Edits to a minibinder against a DUF5655 domain-containing protein

The starting design is a 90-residue minibinder that lays its second helix across the strands of its target, a DUF5655 domain-containing protein from Acidobacteriota. All structures and binding outcomes here are computed, not measured.

Target: MKRARPKLHKISEEMKAWSVALADEVASWPQVKFRPMFGFLGAYRANKIFAALPRTRTMDPPNSVAFKLPMENKRLRAKAQSDKRIHFADMARASWLTFVMHSDADVNPALEWLGRAYEAAASQKKK

Starting design: GDVTIVVRDLRTGAELVLTQTPESLAALRSDDPEEFVSLLRDQVEFILFLEPGADLDDVRRGMERIGLAAEPGVPPDVIREFVRRAMDFL

From helix 2, binder Phe46 and Phe49 rest against a largely hydrophobic surface around target Trp96, while binder Gln43 and Ile47 meet the target loop carrying Phe38. Salt bridges flank this patch, among them binder Glu23, Glu35 and Glu45 with target Arg55, Arg35 and Lys68, respectively. Each mutant is compared with the parent, the best design up to that point.

1. What does E23Y, in helix 1, do to predicted affinity? Result: It is lower. Binder Glu23 lies against target Pro36 and forms a salt bridge with Arg55. Tyrosine is bulkier and uncharged, so losing that pairing may be the cost. The mutant has no reliable pose, and the starting design remains the parent.

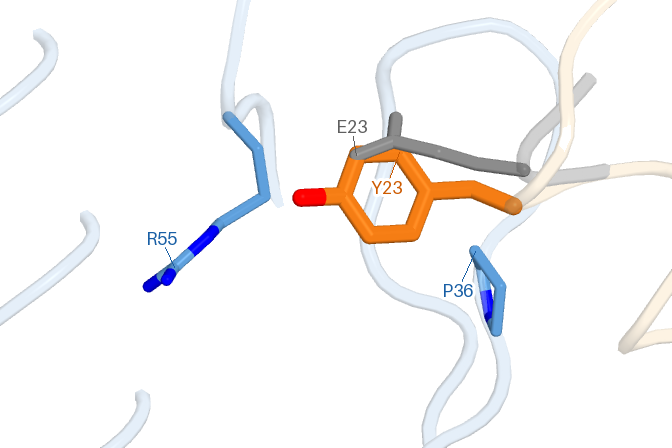
E23Y beside target Pro36 and Arg55, with the old side chain gray, the new one orange and target residues blue. These views use one predicted model apiece and draw its polar contacts as dashes; a bond that most other predictions lack is treated as absent in the text.

2. How does D9N, in strand 1, compare? Result: Predicted affinity is higher, and this mutant becomes the parent. The edit removes a negative charge while keeping nearly the same shape. Neither Asp9 nor Asn9 touches the target consistently, so contacts do not explain the gain.

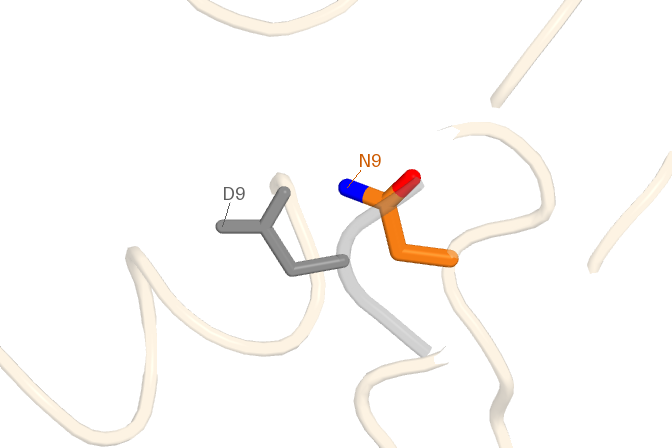
D9N, with no target residue near enough to be drawn.

3. What follows from E45T/I47L, both in helix 2? Result: The pair gives lower predicted affinity and is dropped. In the parent, Glu45 pairs with target Lys68 and leans on Trp96, while Ile47 meets target Phe38. Threonine cannot form a salt bridge, and leucine branches differently from isoleucine. Either could matter, and the mutant's placement is uncertain.

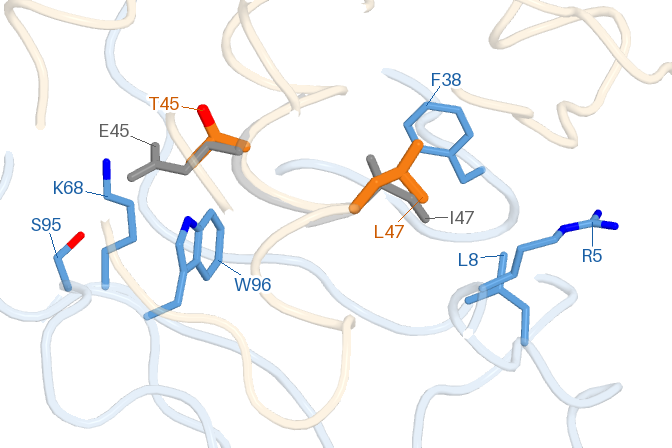
E45T/I47L with target Arg5, Leu8, Phe38, Lys68, Ser95 and Trp96.

4. How does D42N/A54D, in helix 2 and the following loop, fare? Result: Predicted affinity is lower, so the parent stays. Binder Asp42 hydrogen-bonds to target Tyr44 and rests against Ile49; binder Ala54 grazes target Asp90 and Met91. Asparagine may weaken the hydrogen bond, or the new aspartate may repel Asp90. No dependable pose emerges to test either idea.

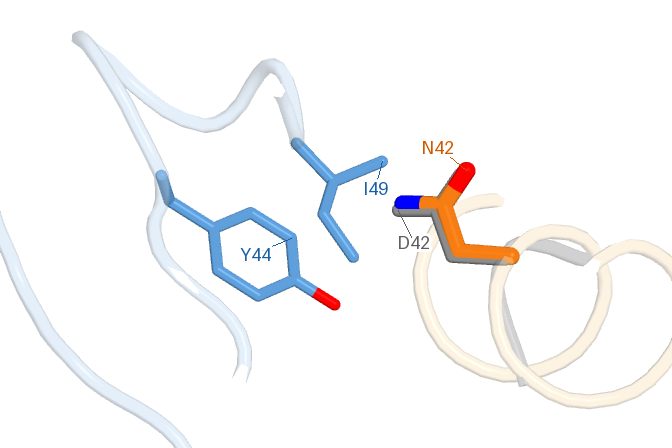
D42N near target Tyr44 and Ile49.

5. What is the effect of F46M, in helix 2? Result: The mutant is set aside with lower predicted affinity. Binder Phe46 nestles among target Met37, Phe40, Ala52 and Trp96. Methionine is also hydrophobic, but its flexible chain probably fills this space less well than a flat ring. The model cannot place the mutant reliably.

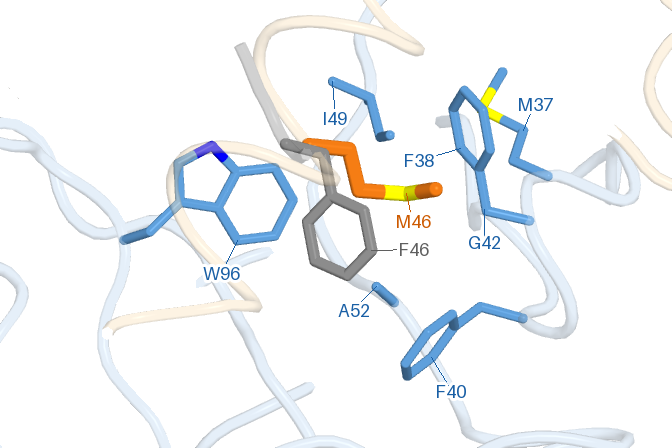
F46M among target Met37, Phe38, Phe40, Gly42, Ile49, Ala52 and Trp96.

6. And F49E, one helical turn along? Result: Predicted affinity is lower, leaving the parent unchanged. Binder Phe49 covers target Met91, Trp96, Leu97 and Thr98. Glutamate exchanges that ring for a charge that is costly to bury against a mostly nonpolar surface, a likely reason no clear pose is found.

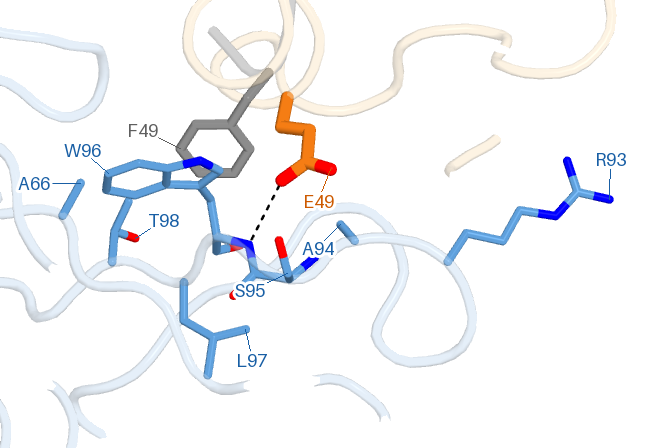
F49E with target Ala66, Arg93, Ala94, Ser95, Trp96, Leu97 and Thr98.

7. What happens with A14K/L39M, in strand 2 and helix 2? Result: Predicted affinity is much higher, and both edits join D9N in the new parent. Lys14 brushes target Pro6, whereas Ala14 has no lasting contact. Met39 keeps leucine's contact with target Arg35 but leaves Tyr44.

The binder also moves. Its Glu15 now lies against target Arg5, and its Leu16 and Leu18 against target Leu8. It gives up the Ala27 backbone hydrogen bond to target Arg35, along with the packing of Asp42 on target Tyr44 and Glu45 on target Trp96. The closer fit of strand 2 may explain the gain, but neither edit can be credited alone.

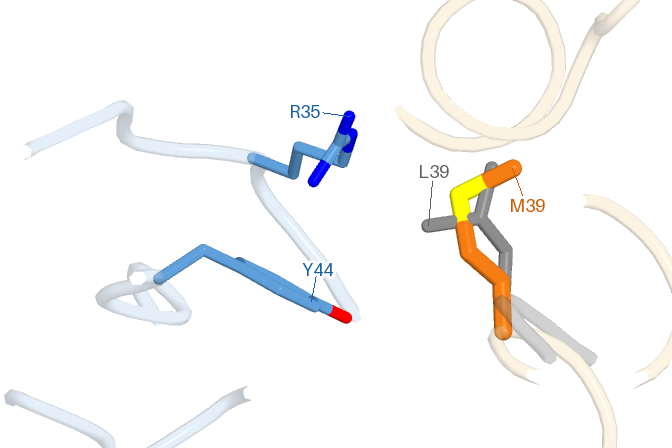
L39M beside target Arg35 and Tyr44.

8. Where does L18E/A27R, in strand 2 and helix 1, leave the design? Result: Predicted affinity is lower, and neither edit is kept. Glu18 retains leucine's contact with target Phe38 but loses Leu8, adding a hydrogen bond to the Gly39 backbone and a salt bridge with Arg57. Arg27 keeps alanine's contact with target Pro36, leaves Arg35 and approaches the like-charged Arg55.

In the shifted pose, binder Leu16 and Val17 reach target Arg57, but binder Gln20 releases target Phe38. Repulsion and lost packing may outweigh the new polar bonds.

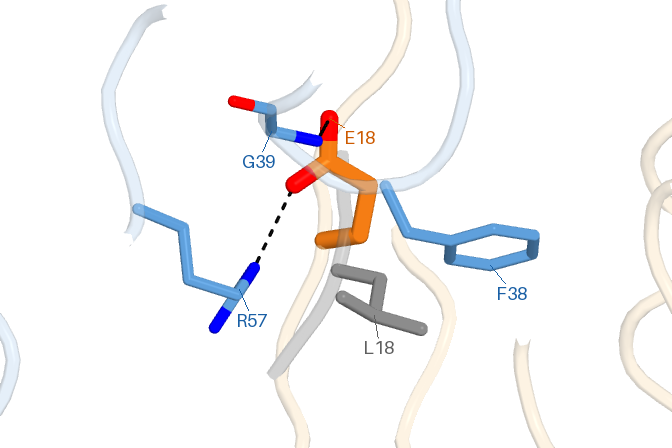
L18E with target Phe38, Gly39 and Arg57, the old binder superimposed on the new pose.

9. What comes of E45H/P52Y, in helix 2 and the next loop? Result: Much lower predicted affinity rules out the pair. Binder Glu45 pairs with target Lys68, and binder Pro52 only skims target Asp90. Histidine removes the negative charge, as threonine does, while replacing proline could loosen the loop. The pose is unresolved, and the effects cannot be separated.

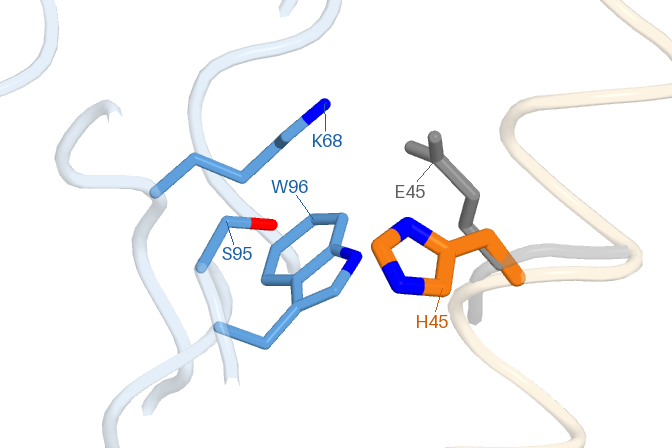
E45H near target Lys68, Ser95 and Trp96.

10. How does Q43N, in helix 2, perform? Result: Predicted affinity is far lower, and the parent stands. Binder Gln43 touches target Met37 and Phe38; asparagine, one carbon shorter, reaches only Phe38. The binder shifts, and strand 2 loses its packing against target Arg5 and Leu8. Glutamine's length appears to help seat the whole binder.

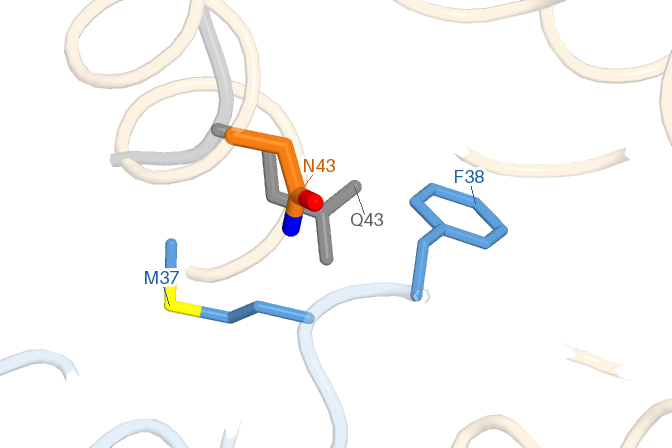
Q43N beside target Met37 and Phe38.

11. What about E15L/E35D, in strand 2 and helix 2? Result: This mutant is discarded, its predicted affinity much lower. Binder Glu15 forms a salt bridge with target Arg5, and binder Glu35 pairs with target Arg35 while hydrogen-bonding to Asn47. Leucine has no charge, and aspartate may be too short to reach. Without a trustworthy pose, either loss is plausible.

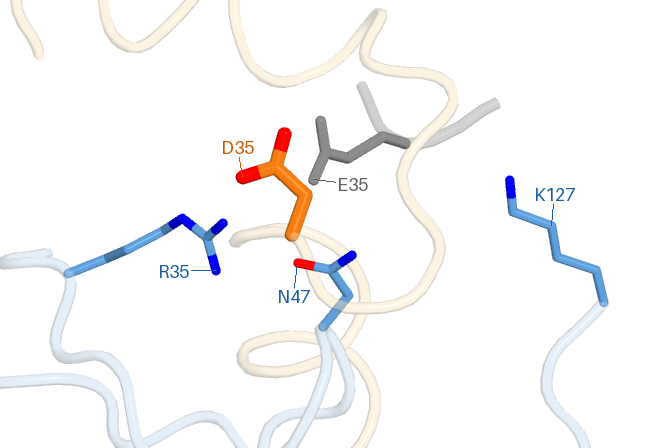
E35D with target Arg35, Asn47 and Lys127, the mutant superimposed on the parent's pose.

12. What does I47M, in helix 2, bring? Result: Predicted affinity is much lower, so isoleucine stays. Binder Ile47 presses against target Phe38. The mutant settles into no clear position, and since the earlier leucine mutant also loses ground, albeit with a second edit, isoleucine's compact branched shape may matter here.

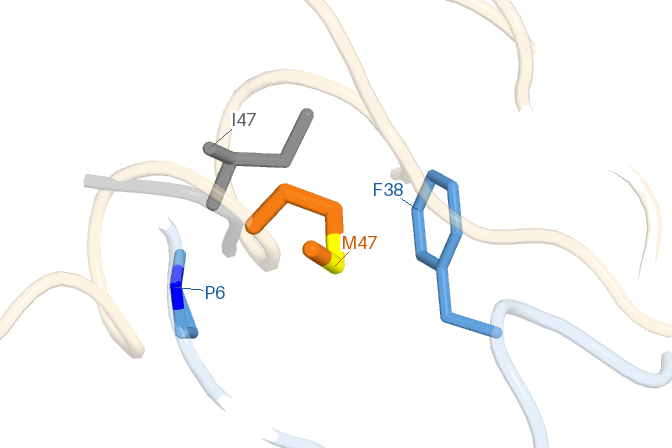
I47M near target Pro6 and Phe38.

13. How does L50F, at the end of helix 2, turn out? Result: The parent remains, as predicted affinity is far lower. Binder Leu50 only lightly touches target Leu8 and Met59. Light contact need not mean spare room: a rigid ring might crowd the target or the binder itself, though the uncertain pose cannot confirm this.

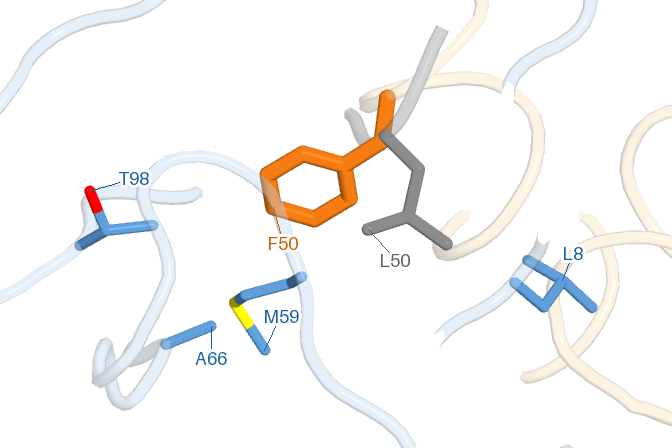
L50F among target Leu8, Met59, Ala66 and Thr98.

14. What is the outcome of L18M/P52F, in strand 2 and the loop after helix 2? Result: Predicted affinity is much lower, and both edits are dropped. Binder Leu18 spans target Leu8 and Phe38, while binder Pro52 grazes target Asp90. Methionine may fit less snugly, or the loop may need proline, which the P52Y mutant also lacks. No reliable pose distinguishes these possibilities.

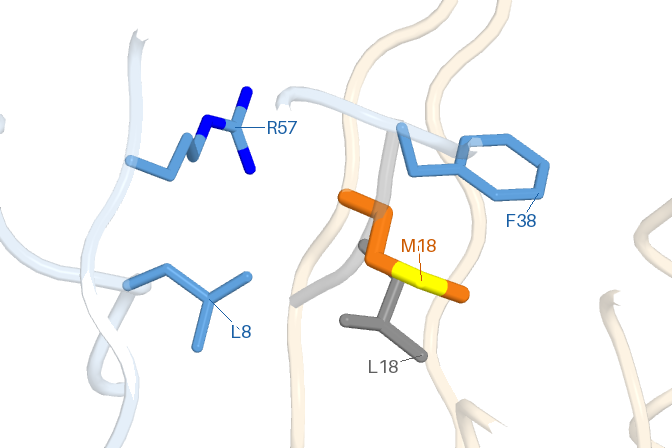
L18M with target Leu8, Phe38 and Arg57.

15. Where does V17Y, in strand 2, lead? Result: It leads to far lower predicted affinity and is not kept. Binder Val17 lies against target Arg5 and Lys7 and shares a backbone hydrogen bond with Pro6. The mutant's placement is doubtful, but tyrosine's bulk could push the two backbones apart.

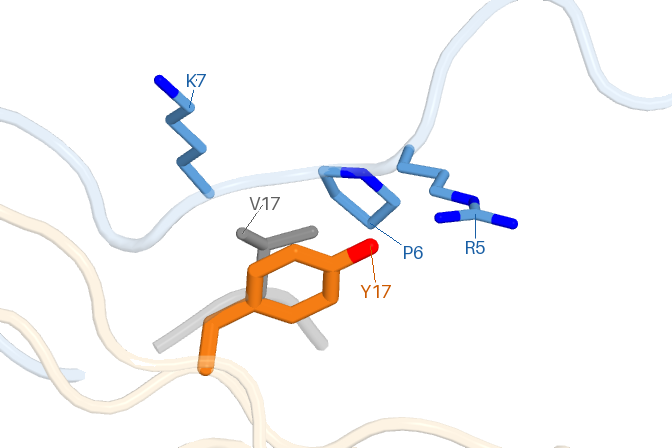
V17Y with target Arg5, Pro6 and Lys7, the mutant superimposed on the parent's pose.

16. What does E15L, in strand 2, do alone? Result: Predicted affinity is much lower, with no dependable pose, and the parent is retained. Leucine cannot replace the salt bridge from binder Glu15 to target Arg5, the likely cause. This edit could thus account for the E15L/E35D outcome, leaving the effect of E35D unknown.

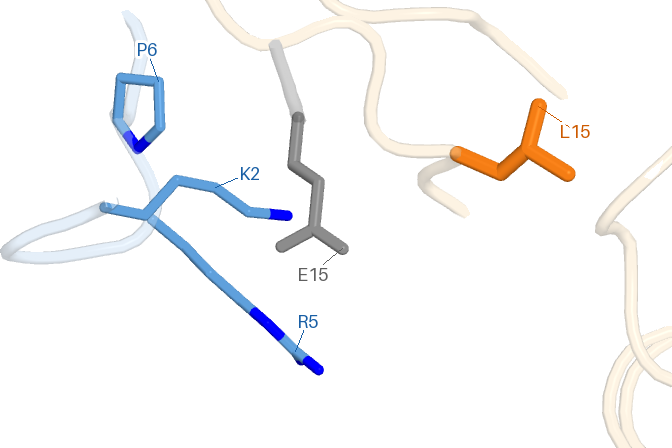
E15L with target Lys2, Arg5 and Pro6, the mutant superimposed on the parent's pose.

The best design overall is mutant 7, carrying D9N/A14K/L39M. Its predicted affinity is much higher than the starting design's, and its interface is modelled with confidence.

Final design: GDVTIVVRNLRTGKELVLTQTPESLAALRSDDPEEFVSMLRDQVEFILFLEPGADLDDVRRGMERIGLAAEPGVPPDVIREFVRRAMDFL

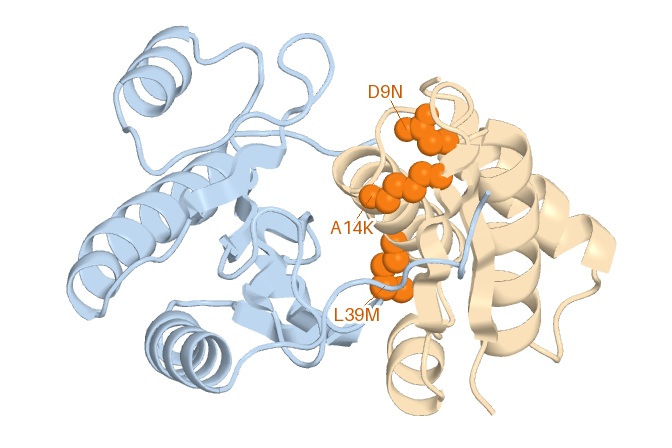
The final complex, target pale blue and binder pale orange, with side chains that differ from the start as orange spheres.

Against this target, the predictions favor a hydrophobic center on binder helix 2: aromatic Phe46 and Phe49 around target Trp96, with Ile47 and the full length of Gln43 against target Phe38. They also favor strand 2 lying along the target's N-terminal loop, with compact Val17 beside target Pro6, and Leu16 and Leu18 on target Leu8. At the rim they favor glutamates facing positive charges, most clearly binder Glu15 and Glu23 opposite target Arg5 and Arg55. Binder Glu35 and Glu45 probably serve likewise, although neither is tested alone.

The predictions argue against removing these charges, burying a charge at binder position 49, or adding rings at 17 and 50. Even conservative swaps at 43, 46 and 47 lower predicted affinity, suggesting that shape matters here as much as chemical class.